The target is a CinA family protein from an Actinomycetota bacterium.

Target sequence: MSASARLASELLELLASRGETISTAESVTGGGLASAITDVAGSSKIFAGSLVTYSDLSKVHLLGIEPDLIAKFGVVSSEVAIAMAEGAKSRLGTTWSISTTGIAGPGSFAGVPAGRVWLAVVGPISRIEKLELGDLGREQVRDGAVIGALALITRILRERSASKGLES

Starting minibinder sequence: DNSIEIIVPADADEETLEAILEALKKREDLDPNIMKYFEFIIKAIRKSKKDGKIVKIKVEDMDTGKSYTLTLKREGNTVRVIIQ

The two are predicted to dock like this:
Amino acid sequence: MSASARLASELLELLASRGETISTAESVTGGGLASAITDVAGSSKIFAGSLVTYSDLSKVHLLGIEPDLIAKFGVVSSEVAIAMAEGAKSRLGTTWSISTTGIAGPGSFAGVPAGRVWLAVVGPISRIEKLELGDLGREQVRDGAVIGALALITRILRERSASKGLES
Amino acid sequence: DNSIEIIVPADADEETLEAILEALKKREDLDPNIMKYFEFIIKAIRKSKKDGKIVKIKVEDMDTGKSYTLTLKREGNTVRVIIQ
Repeated sequence: MSASARLASELLELLASRGETISTAESVTGGGLASAITDVAGSSKIFAGSLVTYSDLSKVHLLGIEPDLIAKFGVVSSEVAIAMAEGAKSRLGTTWSISTTGIAGPGSFAGVPAGRVWLAVVGPISRIEKLELGDLGREQVRDGAVIGALALITRILRERSASKGLES
Repeated sequence: DNSIEIIVPADADEETLEAILEALKKREDLDPNIMKYFEFIIKAIRKSKKDGKIVKIKVEDMDTGKSYTLTLKREGNTVRVIIQ
């Protein structure tokens, strides 16, 4: 069983046990994150859907991101990653949302090196990660971003489960 | 300073990699969050045909400022993994 399959199975278990839901906003991963989640039987219990916003225009129209935010920070930025996840969470009405934006390569784009990926989780806890995967090839960078997104949300959910037993 | 080195066969099959991962998960000196990238990096090294190929990834949590670096170097039929 692949790392993404194990993480996606864990995601289903963690969210289902809490009665919570998730959506995704994908750019660099091109739908691969949604595919990894839906590969798990029963994922419809927790997964509402994905908005694959590969262009700047689709980020504006589908996620409601302000054009000035994109112009100021660029699409490969923590600011746009957060706005992408917030947009998907709002549009799909889920407890959580995850976004992916970055450069798969080959080579750099608009001054951003291949393998740089921003991940954002928004929900009851919000978290941002930056990955530097290197210019490994498009498939490898996209796969690493999917693993990274699933690792981030499952880590957050496990931490909440562990701390729930310690909180008064 | 507290780097950890692991030697993995470059041609390790899936069962061998899973056994290594399970053993590494039991180590208290390893952050389990970085171990989720271990398989990804081994797959990236397997696709390299160049001896001496170095693969580095960095994961940075922007909320805590914690970061981790995984460096893999292919050396013939082994891969050296350095976790920092």

All structures and binding effects described here come from computation rather than measurement.

Q: Binder loop residue Met62 rests against target Trp118 and Ile128, sharing a backbone hydrogen bond with the latter. How does Met62→Glu compare with its parent, the starting design, in predicted affinity?

A: It falls far short, and the parent stays. No reliable pose emerges. Placing a charge against nonpolar side chains may be more than this starting interface can absorb.

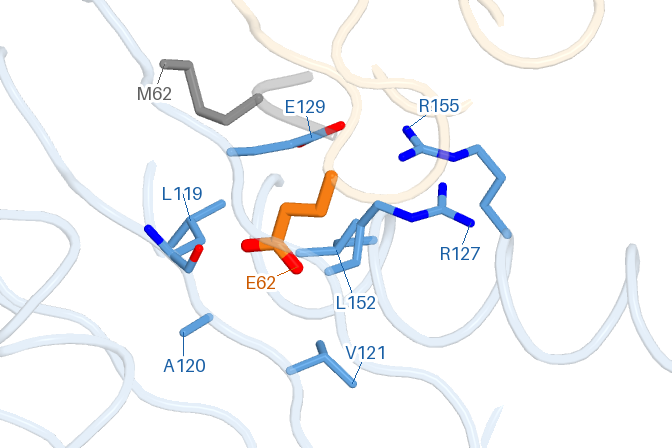
Met62→Glu overlaid on the parent's pose near target Arg127 and Glu129, with the old side chain gray, the new one orange and target residues blue. Each close-up shows one of several predicted models, with close polar atoms joined by dashes; only those that persist from model to model count as bonds in the text.

Q: Binder Leu21, in the first helix, grazes target Arg6. Binder Lys36, in the second, touches target Leu7 and Ala151 near Arg158. What is the expected outcome of combining Leu21→Lys and Lys36→Tyr with Met62→Glu?

A: Probably much improved binding, and this variant becomes the parent. Tyr36 lies against target Ala3, Arg6 and Leu7, Lys21 sits near the like-charged Arg6, and Glu62 keeps methionine's contacts. Binder Asp31 gains a salt bridge to target Arg155, while binder Asn33 leaves that arginine to hydrogen-bond with the backbone of target Ala151. Tyrosine plausibly helps by removing repulsion with Arg158, but no variant isolates it. Evidently, glutamate at 62 can be accommodated in this context.

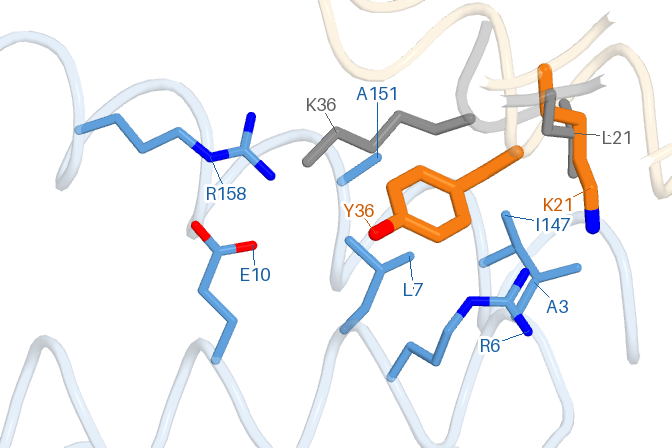
Lys36→Tyr and Leu21→Lys, with target Ala3, Arg6, Leu7 and Arg158.

Q: Binder Ile6 and Thr78, in the first and fourth strands, make no lasting target contact. Is Ile6→Leu with Thr78→Ile a predicted upgrade or downgrade?

A: An upgrade, and both are carried forward. Neither new residue engages the target, though binder Tyr37 gains contact with target Leu131 and binder Tyr36 loses target Arg6. The benefit may come indirectly, through the binder's fold.

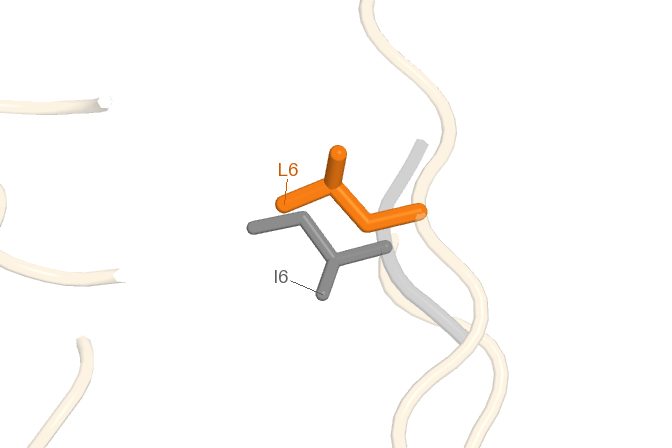
Ile6→Leu, with no target residue close enough to draw.

Q: Binder Glu39, in the second helix, touches target Ala3 and forms a salt bridge with Arg6. Does Glu39→Gln improve modelled binding?

A: No, it declines, and glutamate stays. Glutamine still touches Ala3 and hydrogen-bonds to the backbone of target Met1, but this apparently cannot replace the charge pairing with Arg6.

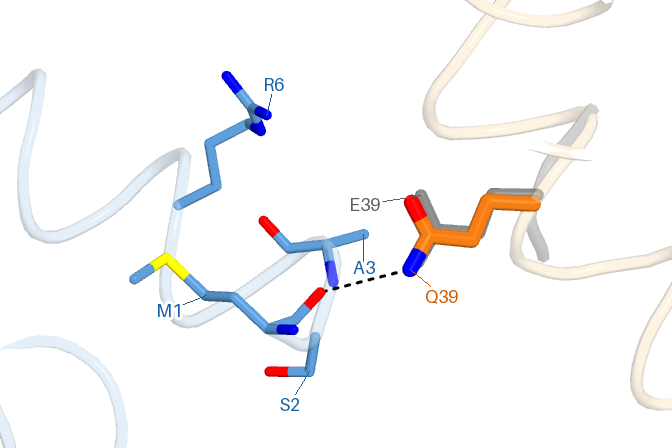
Glu39→Gln, with target Met1, Ala3 and Arg6.

Q: Binder Val55, in the second strand, leans on target Leu136. Can you tell whether Val55→Glu raises predicted affinity?

A: It drops sharply, so valine remains. Glutamate still reaches Leu136, but holding a carboxylate against leucine probably costs hydration without supplying a charged partner.

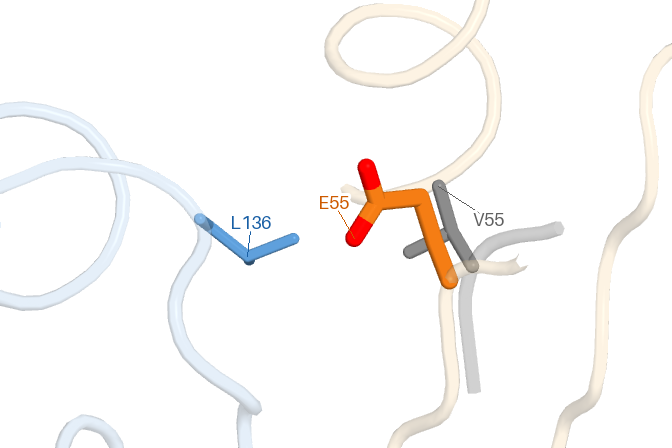
Val55→Glu beside target Leu136.

Q: Binder loop residue Asp31 pairs with target Arg155, and binder Glu39 with target Arg6. Binder Phe40, in the second helix, covers target Leu136, Gln140, Asp143, Gly144 and Ile147. Is computed binding preserved, improved or reduced after Asp31→Phe, Glu39→Ala and Phe40→Ile?

A: Greatly reduced, and the parent stands. Both salt bridges vanish, and the smaller Ile40 reaches only Gly144 and Ile147. New contacts elsewhere, including a salt bridge from binder Glu28 to target Arg155, seem not to compensate. Any of the three substitutions could contribute.

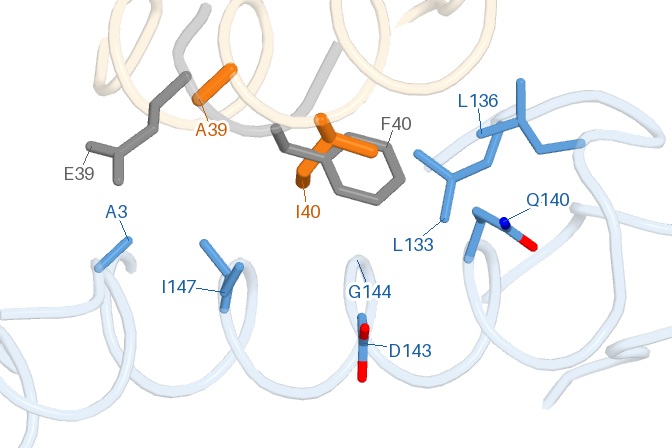
Phe40→Ile and Glu39→Ala, with target Ala3, Leu136, Gln140, Gly144 and Ile147.

Q: Binder Lys47, farther along the second helix, lies against target Gln140. How does Lys47→Arg compare with the parent in predicted affinity?

A: It matches closely and is not adopted. Arginine makes the same contact, suggesting that either long, positive side chain serves.

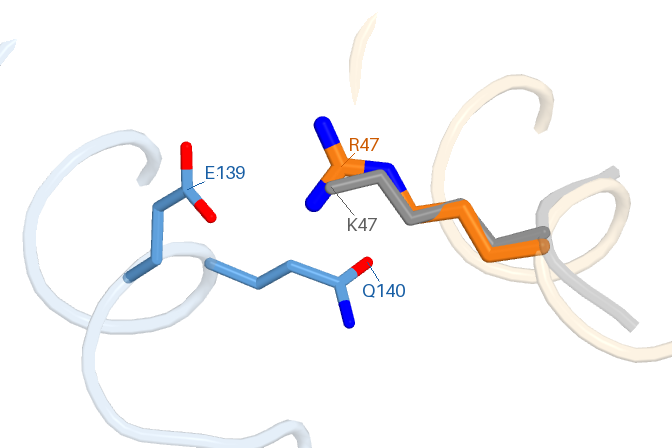
Lys47→Arg, with target Glu139 and Gln140.

Q: Binder Ile57, in the second strand, contacts target Leu133. Binder loop residue Asp63 touches target Arg127 and hydrogen-bonds to the Ile128 backbone. What should we expect from Ile57→Asn with Asp63→Ile?

A: Probably much weaker binding, so neither is kept. The variant cannot be placed with confidence. Losing nonpolar packing at 57 or a hydrogen-bonding side chain at 63 could be responsible.

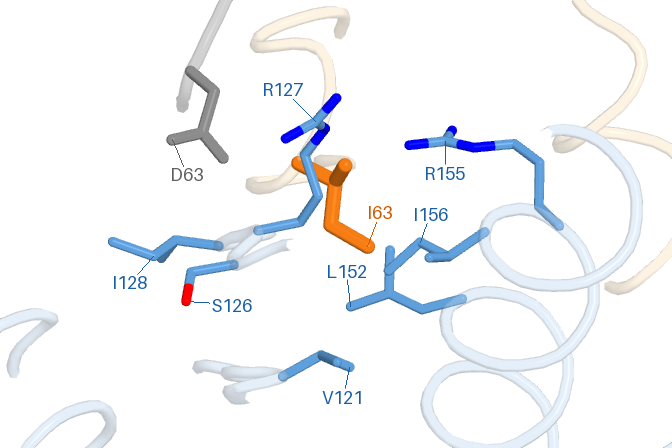
Asp63→Ile overlaid on the parent's pose, with target Ser126, Arg127 and Ile128.

Q: Binder Leu72, in the third strand, has no persistent target contact. Is Leu72→Ala an upgrade or a downgrade for predicted binding?

A: An upgrade, making this the new parent. Alanine does not engage the target either, so the contacts leave the gain unexplained.

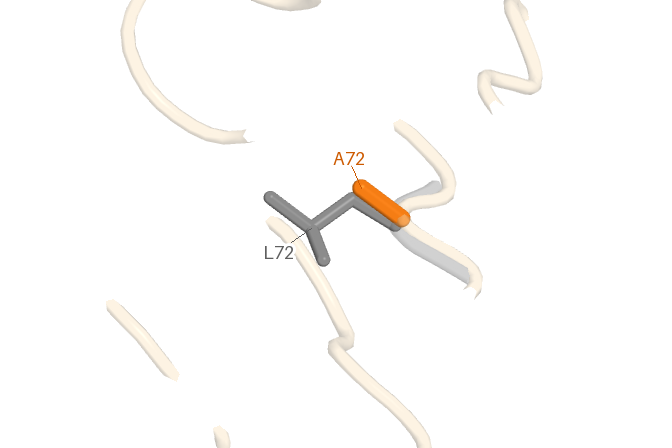
Leu72→Ala, with no target residue near enough to show.

Q: Binder Ala12 occupies a loop without steady target contact. Binder Tyr36 touches target Leu7, and binder Phe40 covers target Leu136, Gln140, Gly144 and Ile147. Do Ala12→Pro, Tyr36→Phe and Phe40→Tyr together improve modelled binding?

A: No, it declines, and the parent is retained. Yet Phe36 adds target Ala3, and Tyr40 adds target Leu133 and a hydrogen bond to the Gln140 backbone. Burying that hydroxyl may cost more than the bond repays, although the other substitutions could also matter.

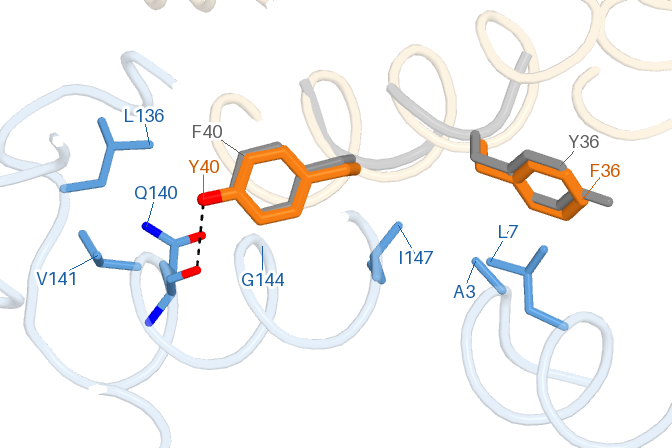
Phe40→Tyr and Tyr36→Phe, with target Ala3, Leu7, Gln140 and Gly144.

Q: Binder Tyr37, in the second helix, lies over target Gly148, while binder Asp63 meets target Arg127 and the Ile128 backbone. Would Tyr37→Leu with Asp63→Tyr raise predicted affinity?

A: No, it falls steeply, and both are discarded. No dependable pose is found. Leucine may cover the flat surface at glycine less well than a ring does, or the loop may need its aspartate.

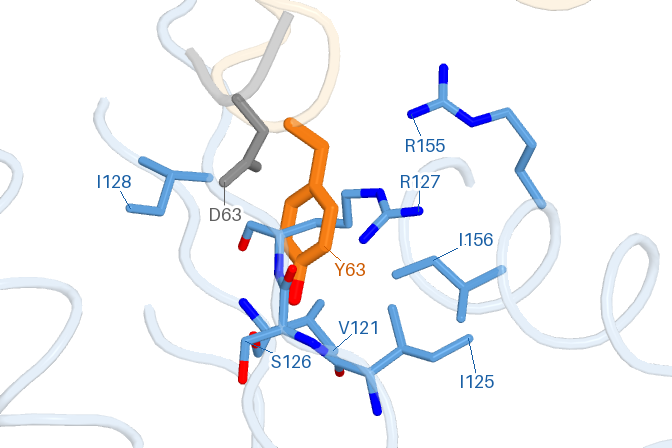
Asp63→Tyr overlaid on the parent's pose, with target Arg127, Ile128 and Arg155.

Q: Binder Ile57 touches target Leu133, and its neighbour Lys58 pairs backbones with target Glu132. Binder Glu62 contacts target Trp118, Ile128 and Lys130. Is computed binding preserved, improved or reduced following Ile57→Tyr, Lys58→Arg and Glu62→Asn?

A: Severely reduced, leaving the parent in place. The binder shifts, and Tyr57 hydrogen-bonds to the backbone of target Gly144, but the backbone bonds at 58 and 62 are lost. The bulky tyrosine perhaps pries the paired strands apart.

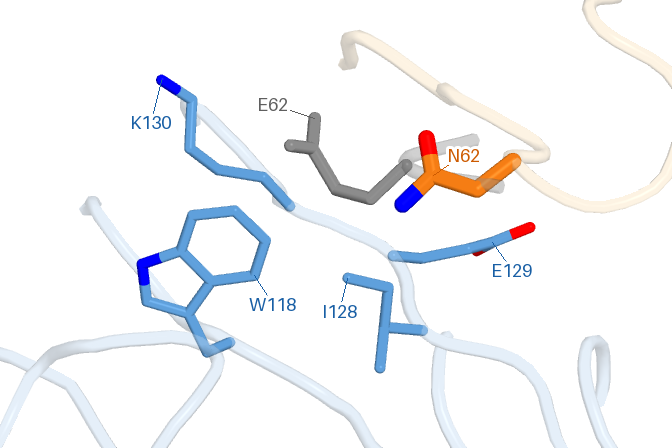
Glu62→Asn, with target Trp118, Ile128 and Lys130.

Q: Binder loop residues Leu30 and Asp51 lack stable target contacts, whereas Phe40 sits on the target helix around Gly144. How does a variant with Leu30→Ile, Phe40→Tyr and Asp51→Glu compare in predicted affinity?

A: It falls far below the parent and is dropped. Tyr40 again reaches target Leu133 and bonds to the Gln140 backbone, while the loop residues remain uninvolved. A second loss with this tyrosine casts suspicion on its hydroxyl, without isolating it.

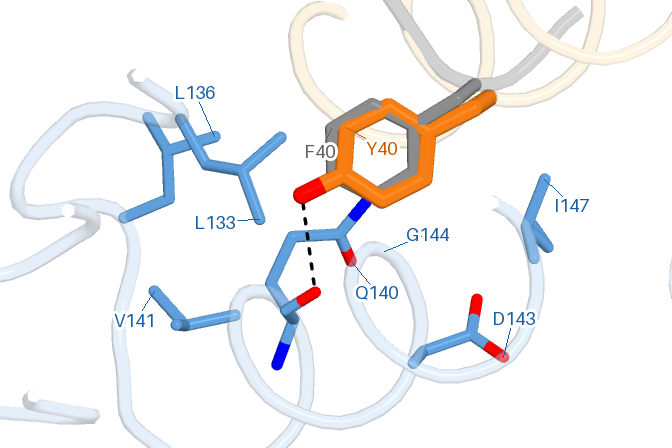
Phe40→Tyr, with target Leu133, Gln140, Gly144 and Ile147.

Q: Binder Ala44, in the second helix, only brushes target Leu136 and Gln140. What is the expected outcome of Ala44→Ser?

A: Probably little change in binding, and alanine stays. Serine hydrogen-bonds to Gln140, which may merely replace bonds to water.

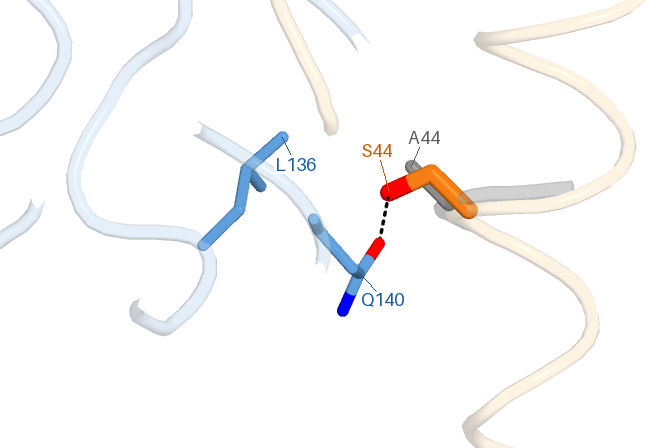
Ala44→Ser, with target Leu136 and Gln140.

Q: Binder Lys47 meets target Gln140, and binder Glu62 meets target Trp118, Ile128 and Lys130. Is Lys47→Leu with Glu62→Lys a predicted upgrade or downgrade?

A: A large downgrade, and neither is kept. Leu47 adds target Leu136, while Lys62 hydrogen-bonds to target Ser78 but leaves Lys130, possibly through repulsion. Binder Asp31 and Asn33 also lose their holds on target Arg155 and Ala151, which may outweigh contacts gained elsewhere.

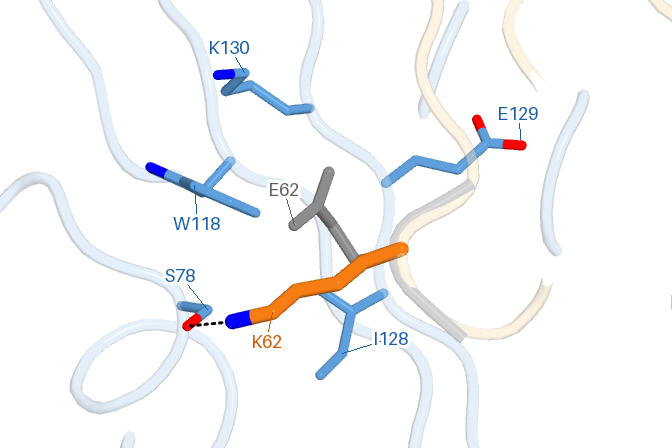
Glu62→Lys, with target Ser78, Trp118, Ile128 and Lys130.

Q: Starting from those same contacts of binder Glu62, does Glu62→Ile improve modelled binding?

A: No, it is on a par, and the parent stays. Isoleucine loses target Lys130 but keeps Trp118, Ile128 and the backbone bond, so a negative charge seems dispensable here.

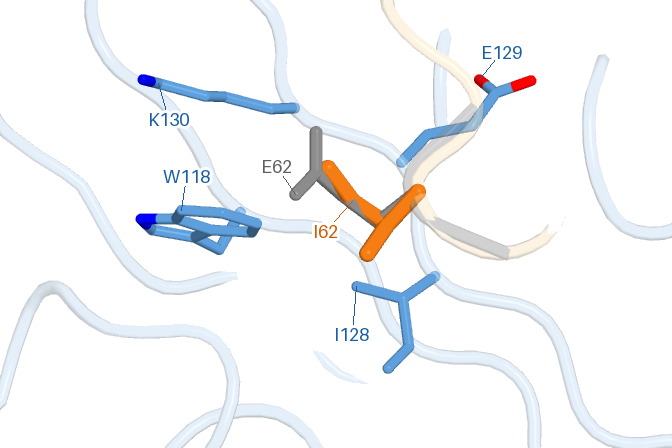
Glu62→Ile, with target Trp118, Ile128 and Lys130.

Q: Binder Ile57 nestles against target Leu133. Would Ile57→Arg raise predicted affinity?

A: No, it plunges, and isoleucine remains. No convincing pose results. Like the asparagine and tyrosine variants, this suggests a site suited to a compact, nonpolar side chain.

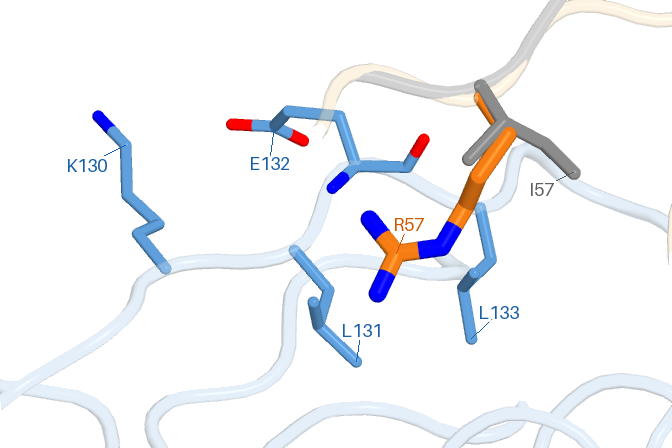
Ile57→Arg overlaid on the parent's pose, with target Leu131, Glu132 and Leu133.

The best design overall carries Ile6→Leu, Leu21→Lys, Lys36→Tyr, Met62→Glu, Leu72→Ala and Thr78→Ile. It has a confidently modelled interface and is predicted to bind far better than the start.

Final sequence: DNSIELIVPADADEETLEAIKEALKKREDLDPNIMYYFEFIIKAIRKSKKDGKIVKIKVEDEDTGKSYTLTAKREGNIVRVIIQ

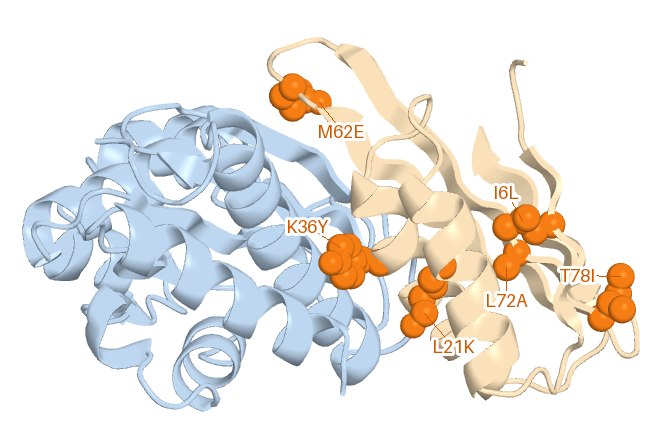
The final complex, with the target pale blue, the binder pale orange and side chains that differ from the start as orange spheres.

The predictions favor a binder that pairs a strand with the target's strand and lays a helix against its helices. Binder positions 58, 60 and 62 supply backbone hydrogen bonds to target Glu132, Lys130 and Ile128. Compact nonpolar residues at binder 55, 57 and 59 meet target Leu136, Leu133 and Leu131. In the improved design, position 62 accepts glutamate or isoleucine.

On the binder helix, the favored set is tyrosine at 36 and 37, phenylalanine at 40, lysine or arginine at 47, and glutamate at 39 facing target Arg6. Binder aspartates at 31 and 61 pair with target Arg155, and another at 63 bonds to the target backbone.

The predictions argue against charge at binder 55 or 57 and against neutralizing 39. Replacing binder Tyr37, Phe40 or Asp63 also looks risky, though that evidence comes only from combined substitutions. Extra hydrogen bonds do not guarantee better predicted binding, while substitutions outside the interface can improve it.